The target was the putative Activator of Hsp90 ATPase 1 family protein from Micrococcales.

Target sequence: MTETQVEQTEDAATVAVSRMIAAPPVHVWEVLVSPPGSEAILGRGATLGSKGQSWHSDEGSVGCVRSFHPVEQIRVSWHETPDAPRSVVEIDVVPDGTSTRVDLRHDRVSGDVSSDEARWNAALDRFADVVAR

Starting minibinder sequence: QPFYQLDPAAFRRARRRNPRLFRAIERLLEEAARSGVSDEALSQLLLALQQRARSRGERDAIYYAYVYYMRKRARRAQ

Modelled complex:
């Protein structure tokens, strides 16, 4: 079940989505840092395998891993397109019994976030499909 | 089926900074597997070890020892 929150402040716009995945946290993490998992979330060519690694996806997004905390969290500086303002995507892997909750938070400096909820929910759905394979 | 792309520099750094811990974790994982512990239980062991780590360096050593062991085991199964 996917849970979505939209949070707005005076100067920032944040979308947070979550997905429960029926797999242990280490397995979810292994998929997340593999090409199939990274690409499911951030686009073909996206790479989340270590800090400082940057990519330019086939869809035009540009990103770089800013924080890499194994089996806990990855933070990415991210541009949806090469001309878009920089934003931050944070992905947390949270143990929940024998399952895992994946939390994704996208923090923009400003702007309209009305399509972000659908985008990131779809991303987590694709990711969950990769995990289930 | 998923297999990590392991950054060689990060792996070497982790092993170099905590070589005794790295080897100790590798031996622990081998013993657990030899005792019939499932892959799911090995992943739970990894989480428990990481929660007890006292530094980022120790967390990295535990993580990269696990990945190194799992990759080595996968190659031997071929």
């Amino acid at each position: 079940m996917t849970e979505t929150q939209v949070e707005q402040t005076e100067d920032a716009a944040t979308v947070a989505v979550s997905r429960m995945i029926a797999a242990p946290p280490v397995h979810v993490w292994e998929v997340l840092v593999s090409p199939p998992g990274s690409e499911a979330i951030l686009g073909r060519g996206a790479t989340l395998g270590s800090k400082g690694q940057s990519w330019h996806s086939d869809e035009g997004s540009v990103g770089c891993v800013r924080s890499f905390h194994p089996v806990e969290q990855i933070r990415v500086s991210w541009h949806e397109t090469p001309d878009a303002p920089r934003s931050v995507v944070e992905i947390d892997v949270v143990p929940d019994g024998t399952s895992t909750r994946v939390d994704l938070r996208h923090d923009r400096v400003s702007g309209d976030v009305s399509s972000d909820e659908a985008r990131w929910n779809a991303a987590l759905d694709r990711f969950a499909d990769v995990v289930a394979r | 089926q998923p297999f990590y792309q392991l950054d060689p520099a990060a792996f070497r750094r982790a092993r170099r900074r905590n070589p005794r811990l790295f080897r100790a974790i590798e031996r622990l994982l081998e013993e657990a597997a030899r005792s019939g512990v499932s892959d799911e239980a090995l992943s739970q062991l990894l989480l428990a070890l990481q929660q007890r780590a006292r530094s980022r360096g120790e967390r990295d050593a535990i993580y990269y020892a696990y990945v190194y062991y799992m990759r080595k085991r996968a190659r031997r199964a071929q």

Every structure and every change in binding described here was computed, not measured.

## Trial 1

With Y4→H and R59→N, predicted binding deteriorated relative to the starting design, which remained the template. Binder Y4 had packed against target E30, and R59, on the fourth helix, had formed a salt bridge with target E72. Asparagine is too short and neutral to reproduce that pairing, a plausible cost, although the variant could not be placed reliably.

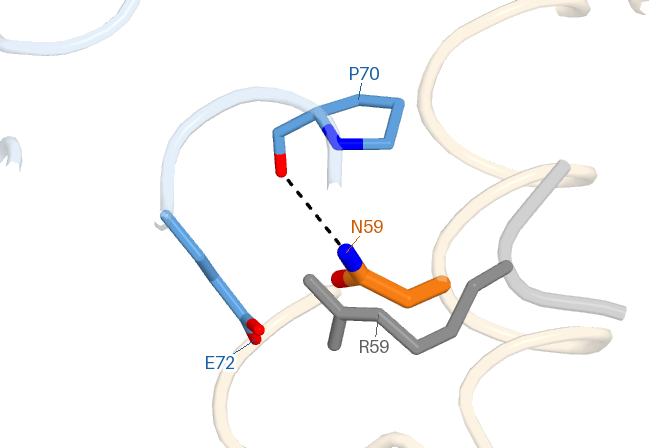
R59→N beside target P70 and E72, with the old side chain in gray, the new in orange and target residues in blue. In every panel, a dashed line is a polar contact in that particular model; the text counts only contacts that most of the models share.

## Trial 2

L46→F, L47→N, R56→A and Y63→H diminished predicted binding. The binder's leucines had covered target V26 and P25, and R56 had hydrogen-bonded to target H69. Binder Y63 had lain against target W29, P70 and V71, hydrogen-bonding to W29. No dependable pose emerged, but more polar residues at 47 and 63 probably suited this nonpolar patch poorly.

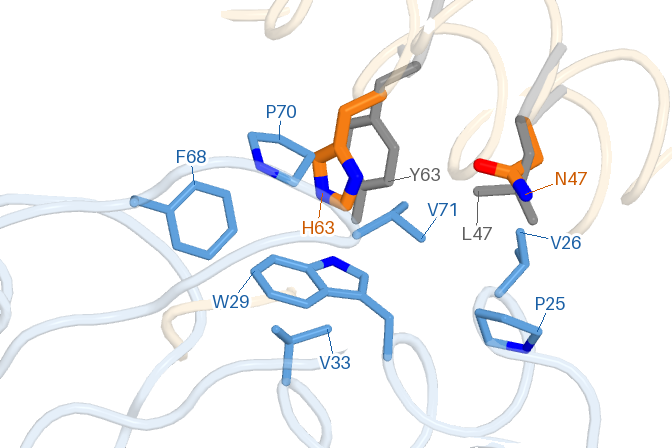
Y63→H and L47→N, overlaid on the earlier pose, near target P25, W29, P70 and V71.

## Trial 3

Carrying Y4→P and M70→R, the binder was predicted to bind more readily, and it became the template. Binder position 4 gave up its packing on target E30, while R70 formed a salt bridge to that carboxylate, which methionine could not do. The pose also shifted, bringing binder D60 against target H69 and P70, so the gain may have had several sources.

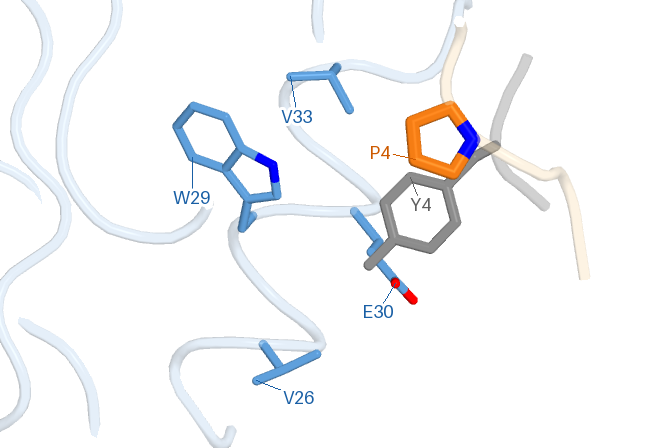
Y4→P with target V26, W29, E30 and V33.

## Trial 4

A24→E and Q50→M left predicted affinity higher, and both were kept. Binder position 24 had no stable target contact either way. On the third helix, Q50 had only grazed target P70 and V71, whereas methionine packed on both, suggesting a better match to their hydrocarbon surfaces. Binder R59 also gained a hydrogen bond to the backbone of target P70.

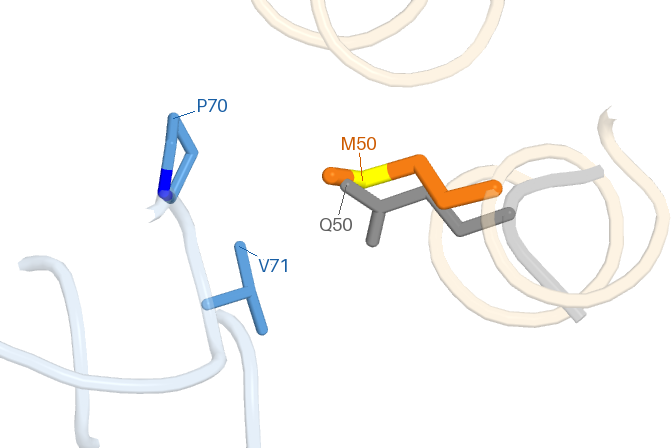
Q50→M beside target P70 and V71.

## Trial 5

F3→Y, E40→W, Y64→K and Y66→R were predicted to weaken binding greatly, and were dropped. Binder F3 had packed on target E30 and Y66 had hydrogen-bonded to it. Binder E40 had rested on target P24, and Y64 had brushed target F68 and P70. Without a trustworthy pose, the loss could not be traced to any one mutation.

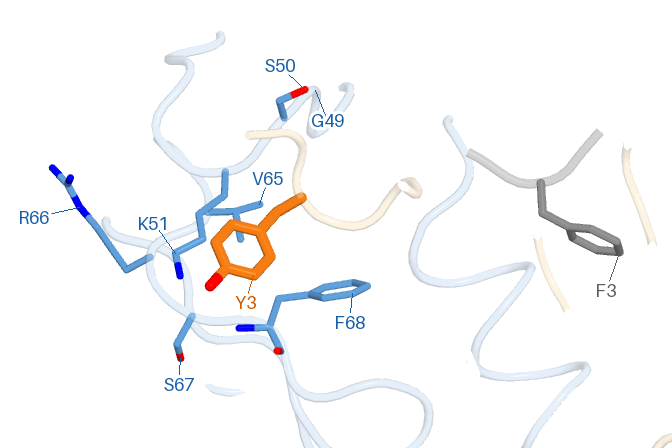
F3→Y, superimposed on the earlier pose, near target G49, S50, K51 and F68.

## Trial 6

Following P8→T and Y66→K, the modelled binder bound more weakly. Lysine replaced the tyrosine's hydrogen bond to target E30 with a salt bridge, and binder position 8 lost a marginal contact with target S50. Packing by binder L6 on target F68 and binder S43 on target V26 also disappeared. The new charge pair apparently did not compensate, and the template stood.

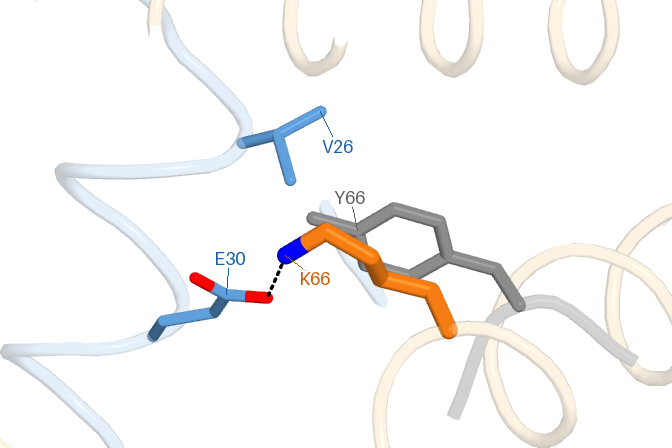
Y66→K with target V26 and E30.

## Trial 7

With E40→D and Q44→A, predicted binding improved, giving a new template. Both shorter side chains, on the binder's third helix, withdrew from target P24. Binder Y63 gained a hydrogen bond to target E30, while binder P4 left target V33. These contacts offered no clear explanation.

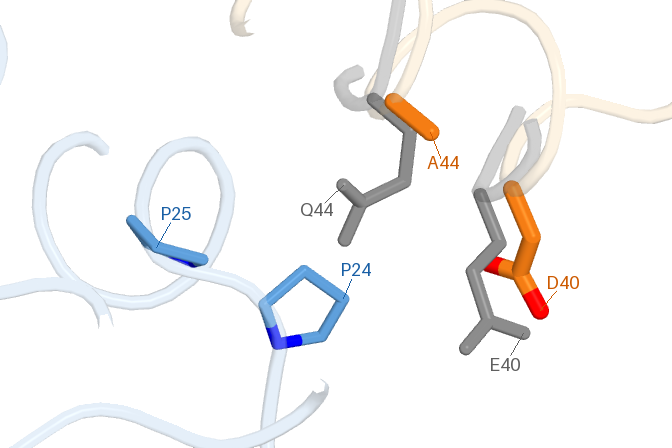
E40→D and Q44→A near target P24 and P25.

## Trial 8

R59→F, Y63→E, Y66→P and V67→I sharply diminished predicted binding, leaving no reliable pose. Binder R59 had engaged target E72 and the backbone of target P70 and V71, bonds that phenylalanine cannot make. Glutamate at 63 put a charge where the ring had covered target W29, P70 and V71. Binder Y66 and V67 had made little contact, but proline could have disrupted their helix.

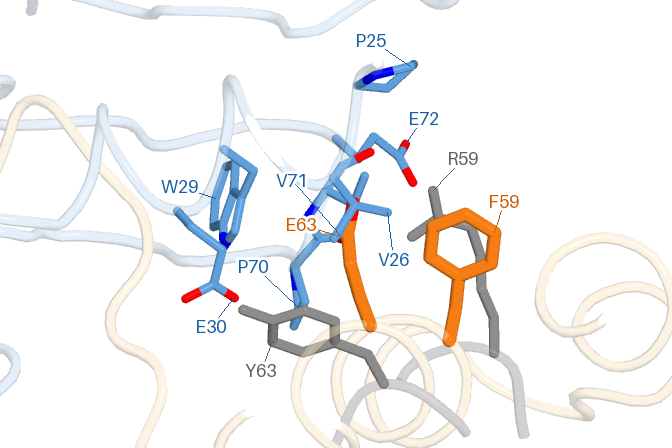
Y63→E and R59→F, overlaid on the earlier pose, near target W29, E30, P70, V71 and E72.

## Trial 9

Bearing Q1→S, Q5→Y, L6→A and S43→G, the binder was expected to bind more readily, and all four were carried forward. In its N-terminal loop, position 1 stayed clear of the target, and Y5 exchanged a backbone hydrogen bond to target S50 for light contact with target G49 and F68. Binder A6 kept target F68 but lost V33, L48 and a backbone bond to K51, while binder G43 only skimmed target V26.

Elsewhere, binder P8, D40 and M50 gained packing on target S50, P24 and P70, respectively. The benefit may therefore have come from a resettling of the interface.

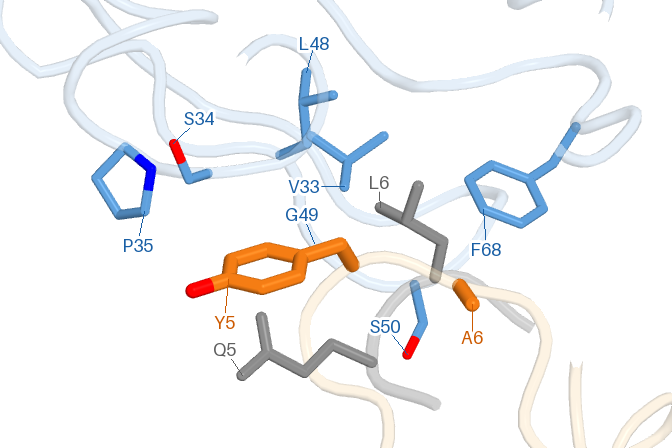
L6→A and Q5→Y near target V33, L48, G49, S50 and F68.

## Trial 10

L47→I and R59→T left computed affinity lower than the template's. Isoleucine moved the packing of binder position 47 from target P25 to V26 and V71. Threonine made no lasting contact, forfeiting the salt bridge to target E72 and the hydrogen bond to the backbone of target P70. That loss seemed the likelier cause.

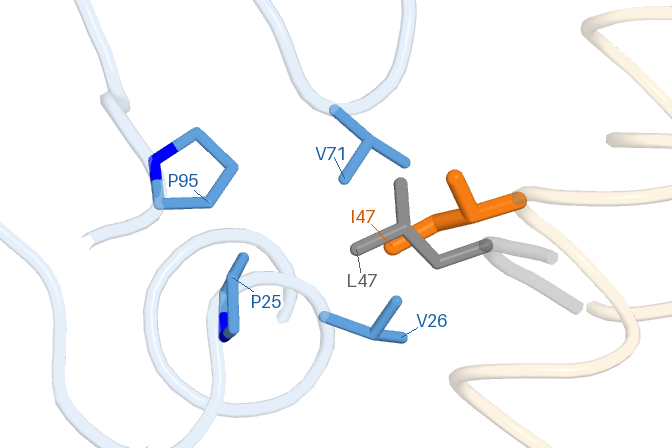
L47→I among target P25, V26, V71 and P95.

## Trial 11

L47→F, R56→K, R59→E and D60→L were predicted to weaken binding severely. Binder F47 reached target V26, V71 and P95, and binder L60 packed on target P70. However, binder positions 56 and 59 both lost salt bridges to target E72, and E59 placed a negative charge beside it. Repulsion plausibly outweighed the added nonpolar contact.

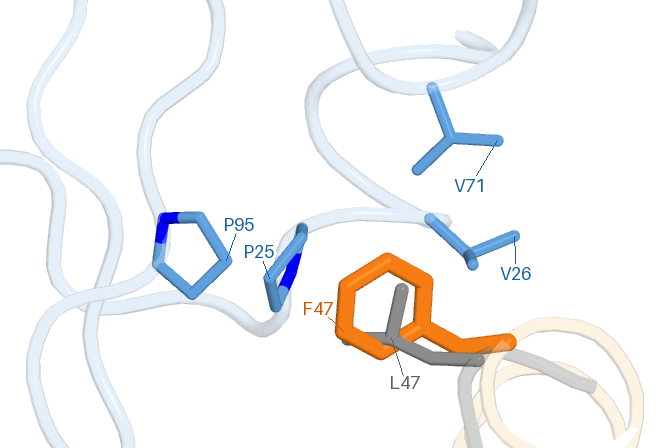
L47→F with target P25, V26, V71 and P95.

## Trial 12

Following Y5→F and L46→Q, the binder was predicted to bind more weakly. Without its hydroxyl, binder residue 5 lost its slight contact with target G49 and F68, and nearby binder D7 and P8 lost packing on target K51 and S50. Binder Q46 still lay on target V26, though a polar amide is presumably a poorer partner for valine.

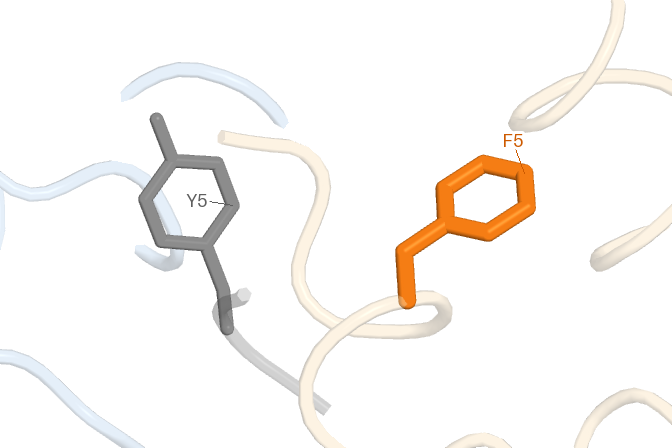
Y5→F, with the old binder laid onto the new pose and no target residue close enough to draw.

## Trial 13

With G43→I and R59→K, predicted binding deteriorated steeply, and no credible pose was found. Binder G43 had sat close to target V26, where isoleucine may have been too bulky. Lysine preserved the charge facing target E72, but lacks the guanidinium group that can share hydrogen bonds among several partners. Either mutation could have been responsible.

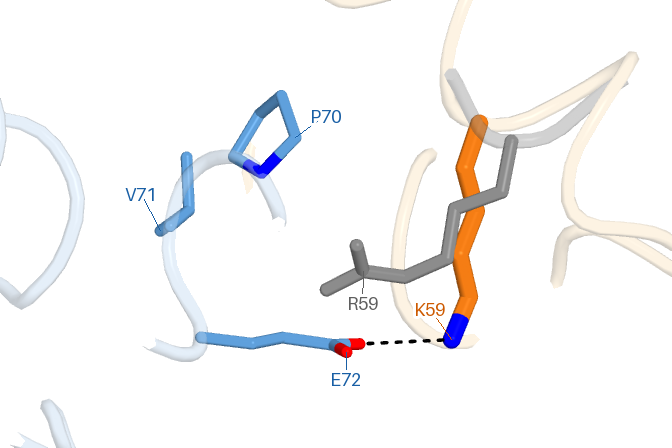
R59→K near target P70, V71 and E72.

## Trial 14

D7→T and G43→V greatly diminished predicted binding. Threonine abolished the salt bridge from binder position 7 to target K51. Binder V43 packed on target V26, but binder L46 lost that same partner, and binder D40 and M50 came away from target P24 and P70. The branched side chain may have displaced the third helix.

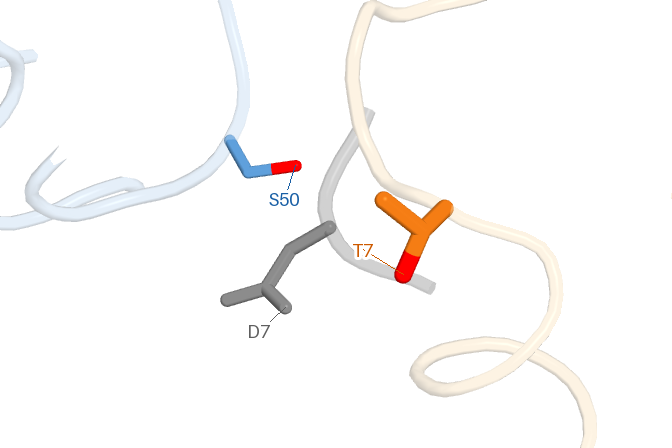
D7→T near target S50, with the old binder laid onto the new pose.

## Trial 15

Given A48→E and R56→E, the binder was predicted to bind more readily, and it replaced the template. Neither glutamate held a target contact, and binder position 56 surrendered its salt bridge to target E72, which binder R59 still engaged. The N-terminal loop rearranged: binder F3 gained target W29 and binder Y5 gained target L48 and G49, while binder residues 6 to 8 lost packing. This may have helped, but the contacts did not show how the mutations caused it.

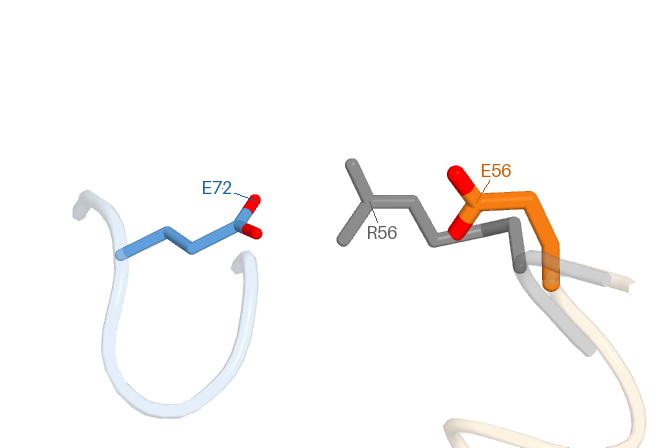
R56→E near target E72.

## Trial 16

F3→Y and R59→H left predicted affinity far lower. Binder F3 had packed on target W29 and E30, whereas tyrosine merely grazed target S34, perhaps because its hydroxyl fitted poorly. Histidine, shorter than arginine and mostly neutral, lost the salt bridge and only brushed target P70 and E72.

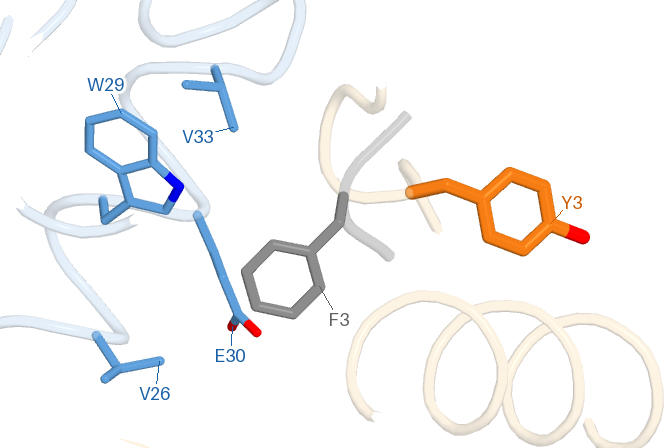
F3→Y with target V26, W29, E30 and V33.

## Trial 17

F3→M and L47→F were expected to weaken binding markedly. Binder M3 traded packing on target W29 and E30 for a backbone hydrogen bond to target S34, and binder Y5 lost target V65 and its bond to the K51 backbone. Binder F47 spread over target P25, V26, V71 and P95, but that broader coverage apparently did not offset the disturbed loop.

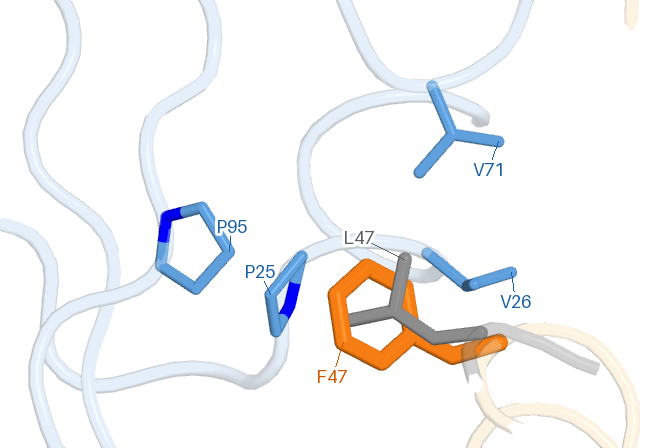
L47→F against target P25, V26, V71 and P95.

## What the predictions favor

The design from trial 15 was the best overall, with a confidently modelled interface and far better predicted binding than the start. It carried Q1→S, Y4→P, Q5→Y, L6→A, A24→E, E40→D, S43→G, Q44→A, A48→E, Q50→M, R56→E and M70→R.

Final sequence: SPFPYADPAAFRRARRRNPRLFREIERLLEEAARSGVSDDALGALLLELMQRARSEGERDAIYYAYVYYRRKRARRAQ

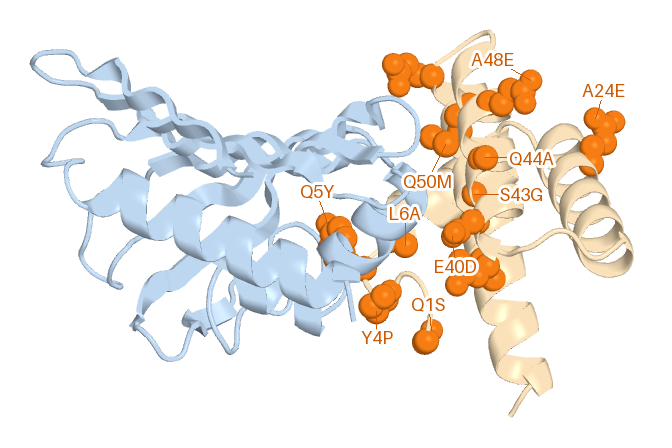
The whole final complex, with the target in pale blue, the binder in pale orange and side chains that differ from the start as orange spheres.

No mutation was tested alone, so these preferences are inferences. The predictions favored nonpolar cover for the target's central patch: binder L46 and Y66 on target V26, binder L47 on target P25, and binder M50 on target P70 and V71. Binder Y63 spanned target W29, P70 and V71, with a hydrogen bond to W29.

Arginines suited the flanking acids, binder R59 pairing with target E72 and binder R70 with target E30. Every variant that replaced R59 fared worse, whereas the positive charge at 56 was dispensable.

In the binder's N-terminal loop, the predictions favored F3 on target W29 and E30, and P4 on target V33 and S34. Binder Y5 lay against target L48 to K51, V65 and F68, hydrogen-bonding to the K51 backbone.

The changes to avoid were those that accompanied predicted losses: branched side chains at binder position 43, polar or aromatic replacements at 46 and 47, loss of phenylalanine at 3 or of tyrosine at 5, 63 or 66, and anything but arginine at 59.